# Editing a nanobody against beta-hydroxyacyl-ACP dehydratase

A loop proline, met by a cluster of tyrosines from the starting nanobody, marks this site on beta-hydroxyacyl-ACP dehydratase from Dysosmobacter sp. All structures here are generated by a model, and all effects on binding are computed from them rather than measured.

Target sequence: MLLIDEVNELIPGQRITATFWVDPAREIFKGHCPGAPVLPGVYTMEATAQATDLVLMTKPAYADKVPLFLGINNVKFRKKILPGDTLEIHAELLSERAKKAIATCKCAVYTAGDLAAETGVTIAMR

Starting nanobody: EVQLQASGGGFVQPGGSLRLSCAASGYTIKNSLIGWFRQAPGKEREFVSAILDVGGTLTYYADSVKGRFTISRDNSKNTVYLQMNSLRAEDTATYYCAPAALKLGTFTESDYDYWGQGTQVTVSS

Numbering runs sequentially along each chain, not by an antibody scheme. The proline is target Pro60, touched by binder Tyr27, Tyr112 and Tyr114. The site also includes a target strand from Asp5 to Ile11 and the helical residues Leu54 and Met57.

## Round 1: Leu58Trp and Leu102Val

What happens when binder Leu58 in CDR2 grows to tryptophan and Leu102 in CDR3 shrinks to valine?

Result: Predicted affinity falls, and the starting design remains the incumbent. Trp58 keeps target Glu6 and Val7, adds Leu2, Ile4 and Leu54, and hydrogen-bonds to the Asp5 backbone. Val102 retains the backbone hydrogen bond with target Leu10 but loses Asn8 and Glu9. That loss may outweigh the gains, though neither edit is tested alone.

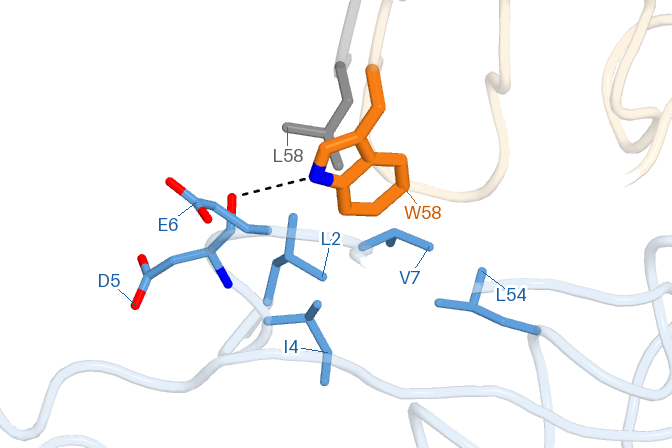
Leu58Trp, with the old side chain in gray, the new in orange, and target Leu2, Ile4 to Val7 and Leu54 in blue. These views use one predicted model apiece and draw its polar contacts as dashes; only those that persist from model to model count as bonds in the text.

## Round 2: Leu33Tyr and Tyr112Ile

How does the binder fare with tyrosine at CDR1 position 33 and isoleucine at CDR3 position 112?

Result: By the model, it is far less likely to bind, and both edits are dropped. In the incumbent, Leu33 rests against target Leu10 and Tyr112 against target Pro60. A bulky, polar-tipped ring may crowd Leu10, but the variant has no reliable placement in which to check this.

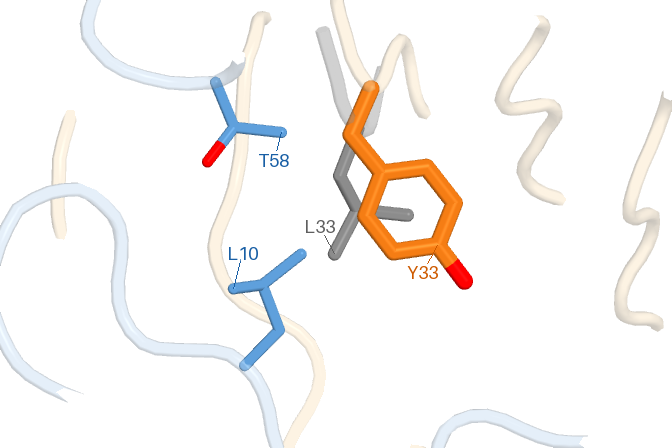
Leu33Tyr beside target Leu10 and Thr58.

## Round 3: Leu33Ile and Leu102Phe

What if binder Leu33 becomes isoleucine and Leu102 becomes phenylalanine?

Result: The pair underperforms badly in silico and is discarded. Both leucines lie against the target strand, Leu33 at Leu10 and Leu102 along Asn8 to Leu10. Branching nearer the backbone or a rigid ring could spoil that fit despite being hydrophobic, although the new complex is too uncertain to say.

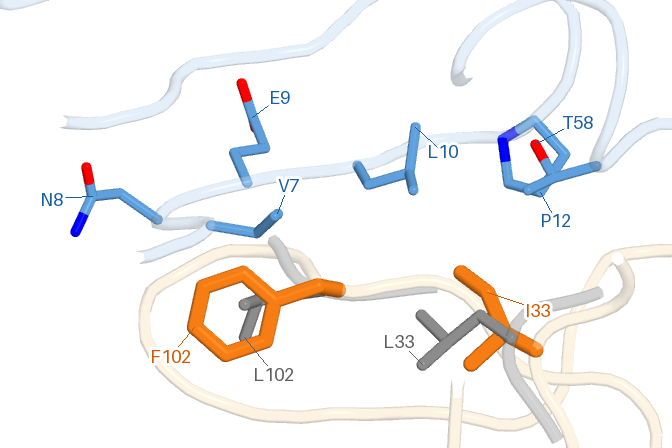
Leu102Phe and Leu33Ile with target Val7 to Leu10, Pro12 and Thr58.

## Round 4: Tyr27Asp and Ala101Asp

What do aspartates do at binder positions 27 in CDR1 and 101 in CDR3?

Result: They are expected to reduce affinity sharply, so the incumbent stays. Tyr27 covers target Pro60 and Ala63, while Ala101 grazes target Leu10, Ile11 and Pro12. No dependable arrangement emerges for the variant. Both spots are nonpolar, so stripping water from a charge at either is plausibly costly.

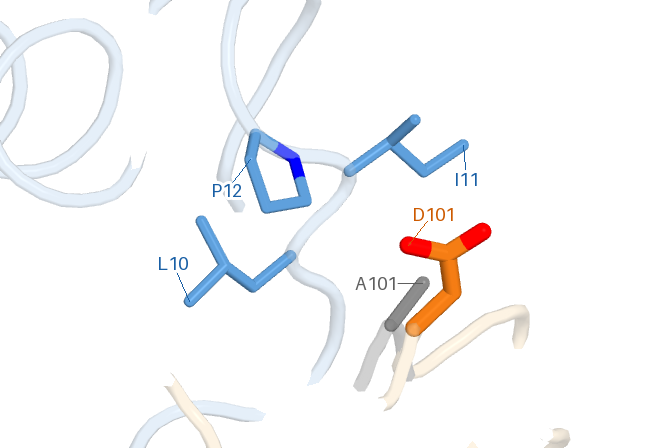
Ala101Asp near target Leu10, Ile11 and Pro12.

## Round 5: Leu58Phe and Leu104Asn

What follows from phenylalanine at binder position 58 and asparagine at CDR3 position 104?

Result: Predicted affinity rises, and both edits enter the incumbent. Phe58 holds target Glu6 and Val7 and extends to Leu2. Where Leu104 only brushes target Glu9, Asn104 hydrogen-bonds to it through its own backbone. Binder Tyr112 also gains target Lys59, while binder Tyr114 leaves Pro60. Either edit, or both, could supply the benefit.

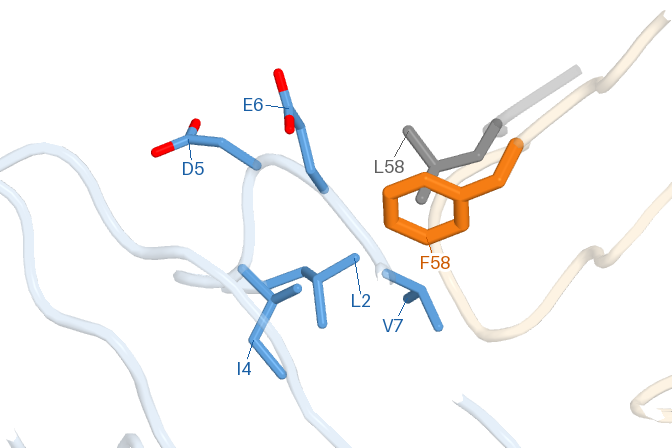
Leu58Phe with target Leu2 and Ile4 to Val7.

## Round 6: Leu52Thr and Tyr112Glu

How does the binder respond to threonine at CDR2 position 52 and glutamate at 112?

Result: It is predicted to bind far more weakly, and neither edit is kept. In the incumbent, Leu52 sits on target Val7 and Leu10, while Tyr112 meets target Lys59 and Pro60 and hydrogen-bonds to the Pro12 backbone. Both edits remove nonpolar surface, but the variant cannot be placed reliably, leaving the cause open.

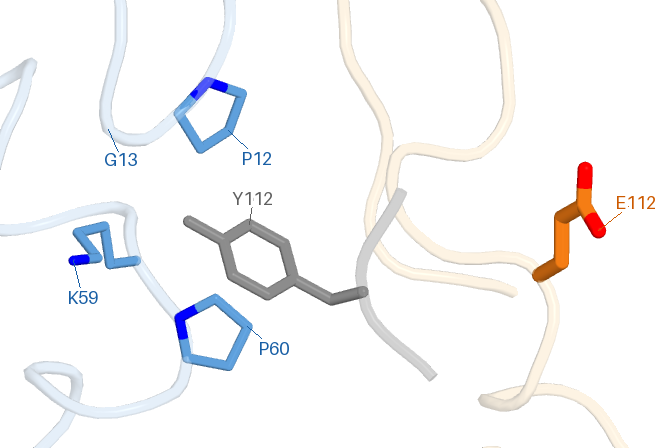
Tyr112Glu, with the variant laid onto the earlier design's pose, near target Pro12, Gly13, Lys59 and Pro60.

## Round 7: Phe58Trp and Ala101Leu

What comes of enlarging binder Phe58 to tryptophan and Ala101 to leucine?

Result: Predicted affinity is about level, and the incumbent stands. Trp58 adds target Ile4, Leu54 and a hydrogen bond to the Asp5 backbone. Leu101 settles against target Ile11 and Pro12, while binder Tyr112 loses Lys59. Broader contact thus need not help. Tryptophan appears tolerable here, which casts some suspicion on Leu102Val in round 1.

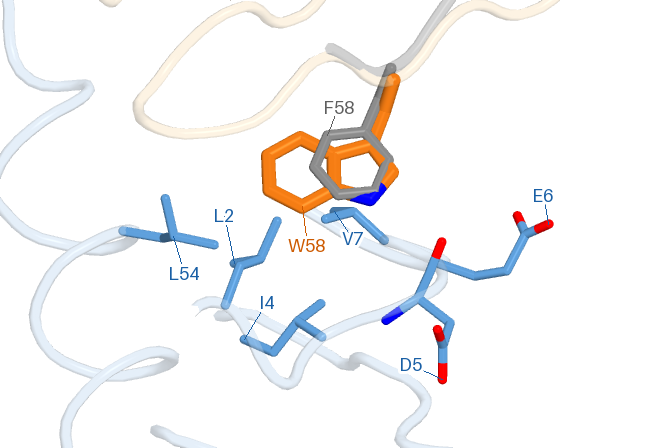
Phe58Trp among target Leu2, Ile4 to Val7 and Leu54.

## Round 8: Thr28Ser

Does trimming binder Thr28 in CDR1 to serine matter?

Result: The design performs much the same in silico, and threonine stays. In the incumbent, Thr28 only skims target Ala63 and Asp64, and Ser28 skims Ala63 alone. Binder Phe58 picks up target Ile4. The missing methyl group seems to contribute little.

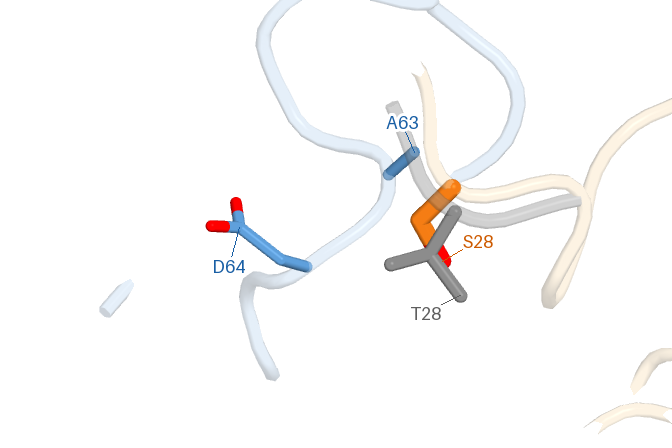
Thr28Ser beside target Ala63 and Asp64.

## Round 9: Tyr112Glu

What does glutamate at binder position 112 do by itself?

Result: Expected affinity hardly moves, and the edit is not retained. Glu112 gives up the tyrosine's contacts with target Pro12, Lys59 and Pro60 and finds no lasting partner, while binder Phe58 gains target Ile4 and Asp5. Tyr112 therefore looks dispensable, pointing to Leu52Thr, alone or in combination, as the trouble in round 6.

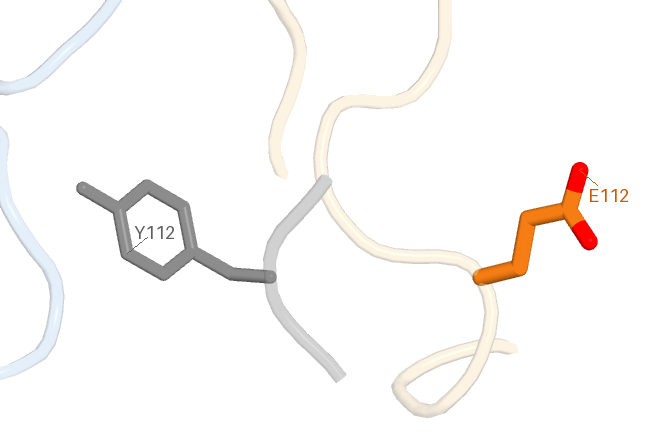
Tyr112Glu, with the old binder laid onto the new pose and no target residue close enough to draw.

## Round 10: Phe58Gln

How does glutamine compare with phenylalanine at binder position 58?

Result: It is expected to reduce affinity, so Phe58 remains. Gln58 hydrogen-bonds to the backbone of target Asp5 but forfeits the packing against Leu2, Glu6 and Val7. New contacts from binder Val54 to target Ile4 and Val7, and from binder Pro99 to Pro60, do not compensate. This patch seems to favor nonpolar coverage over a hydrogen bond alone.

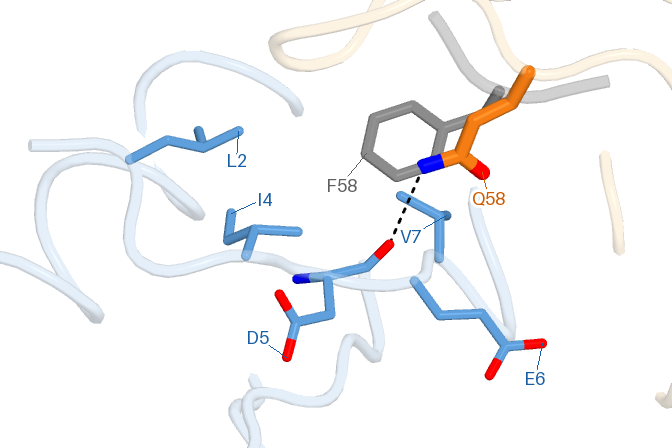
Phe58Gln with target Leu2 and Ile4 to Val7.

## Round 11: Ser110Leu

What happens when binder Ser110 in CDR3 becomes leucine?

Result: The design is predicted to bind more tightly and becomes the incumbent. Serine has no persistent contact, whereas Leu110 spans target Pro12 and Pro60, whose nonpolar rings probably suit its hydrocarbon side chain. Elsewhere, binder Phe58 gains target Ile4 and Asp5, binder Tyr114 returns to Pro60, and binder Tyr112 loses Lys59.

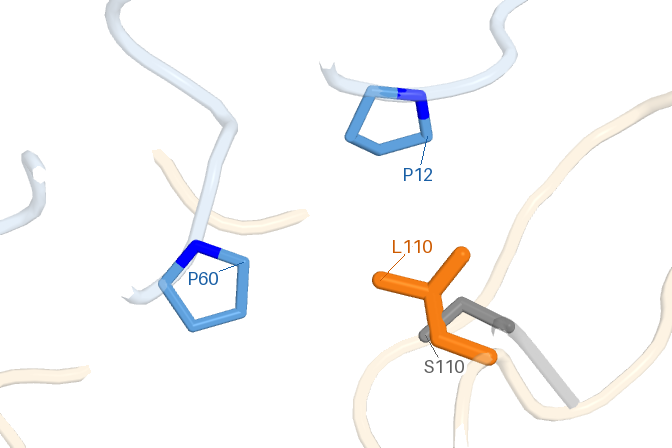
Ser110Leu with target Pro12 and Pro60.

## Round 12: Gly55Leu

What is the effect of leucine in place of binder Gly55 in CDR2?

Result: By the model, binding is about as likely as before, and glycine stays. Gly55 lightly touches target Leu2, while Leu55 reaches Gln50 and Leu54. Binder Asn31 gains a hydrogen bond to the target Ala63 backbone. However, binder Phe58 loses target Leu2 and Asp5 and binder Tyr114 loses Pro60, so the changes may cancel.

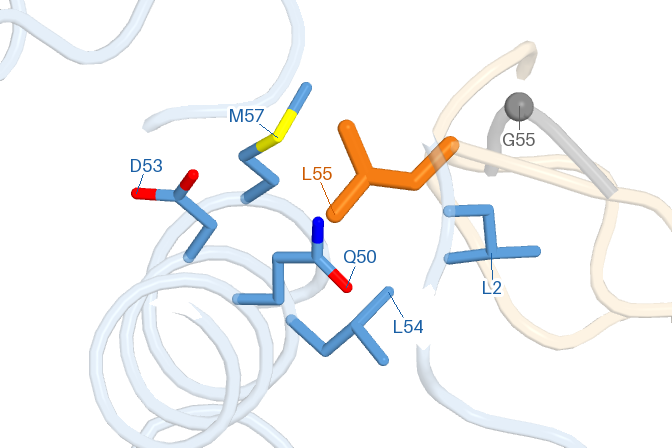
Gly55Leu near target Leu2, Gln50, Asp53, Leu54 and Met57.

## Round 13: Ser32Leu

And what does leucine do in place of binder Ser32 in CDR1?

Result: This edit is expected to enhance affinity and joins the incumbent. Serine scarcely reaches target Thr58, but Leu32 presses against it, perhaps covering its methyl group. Binder Thr28 also closes onto target Ala63 and Asp64, so better seating of CDR1 may contribute.

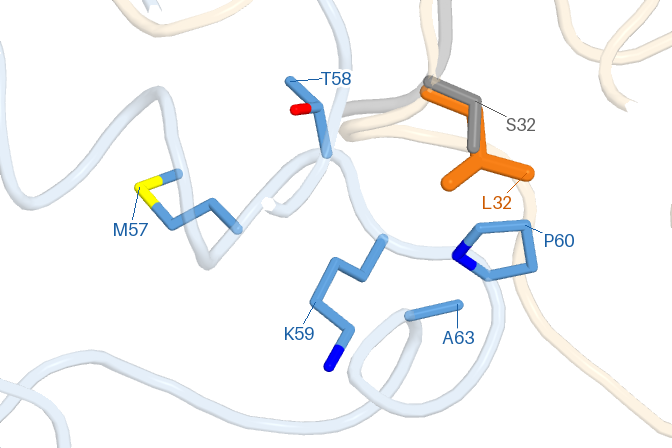
Ser32Leu beside target Met57 to Pro60 and Ala63.

## Round 14: Pro99Met and Leu110Asn

What if the binder's CDR3 takes methionine at 99 and asparagine at 110?

Result: Predicted affinity falls steeply, and the incumbent is unchanged. Pro99 and Leu110 both lie against target Pro60, with Leu110 also on Pro12. The variant yields no trustworthy complex. Losing proline may loosen the loop, and asparagine may suit the nonpolar rings poorly, but these effects cannot be separated.

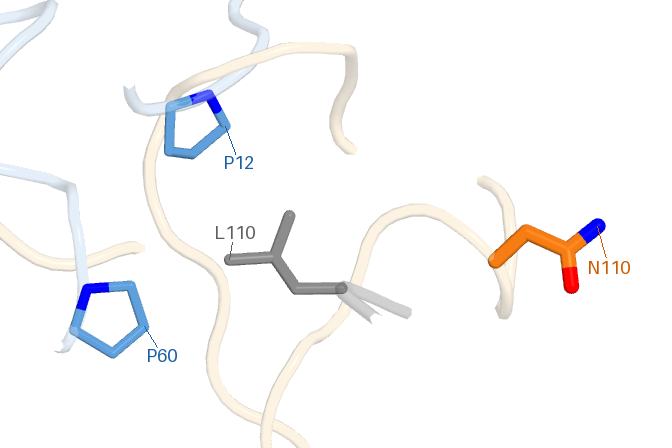
Leu110Asn, with the variant laid onto the earlier design's pose, near target Pro12 and Pro60.

## Round 15: Phe58Ser

How does serine fare at binder position 58?

Result: It underperforms the incumbent in silico and is set aside. Phe58 covers target Leu2 and Ile4 through Val7, whereas Ser58 makes no stable contact. Binder Val2 gains target Pro60, and binder Thr28 trades its packing for a hydrogen bond from its backbone to target Asp64. As with glutamine, lost nonpolar coverage is the likely cause.

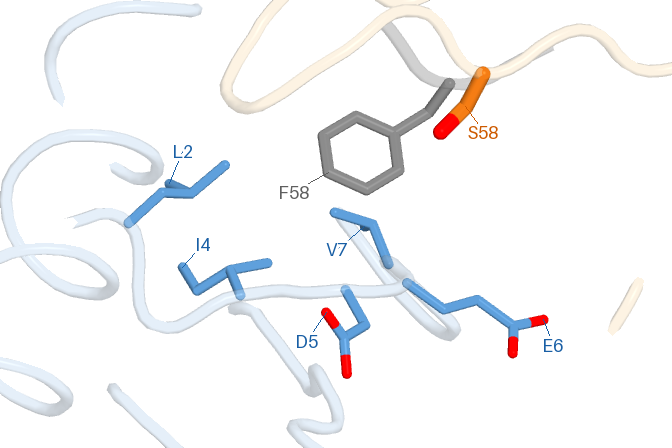
Phe58Ser with target Leu2 and Ile4 to Val7.

## The final design: Ser32Leu, Leu58Phe, Leu104Asn and Ser110Leu

The best design overall comes from round 13 and is predicted to bind far more tightly than the start, with a confidently modelled interface.

Final nanobody: EVQLQASGGGFVQPGGSLRLSCAASGYTIKNLLIGWFRQAPGKEREFVSAILDVGGTFTYYADSVKGRFTISRDNSKNTVYLQMNSLRAEDTATYYCAPAALKNGTFTELDYDYWGQGTQVTVSS

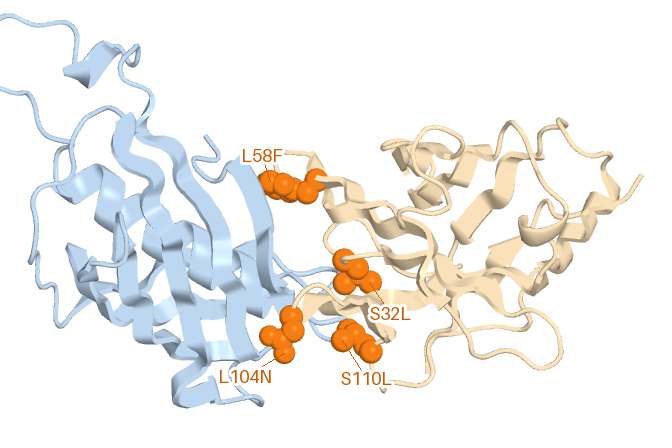
The final complex, with the target pale blue, the binder pale orange and the side chains that differ from the start as orange spheres.

## What does this target want from a binder?

The predictions favor well-fitted hydrophobic side chains: phenylalanine at binder position 58 over target Leu2 and Ile4 to Val7, leucine at 110 across target Pro12 and Pro60, and leucine at 32 against target Thr58. Single edits support each choice.

They also favor keeping binder Leu33, Leu52 and Leu102 around target Leu10, with the backbone hydrogen bond from Leu102, and retaining binder Tyr27 and Pro99, though this evidence comes only from paired edits. Binder positions 28, 55 and 112 each tolerate a substitution without a predicted gain.

The model disfavors serine or glutamine at 58 and, less certainly, negative charge at 27 or 101 and asparagine at 110. Extra bulk alone is not enough: the isolated gains come from replacing a serine that scarcely engages the target with a leucine that reaches it while the surrounding contacts largely hold.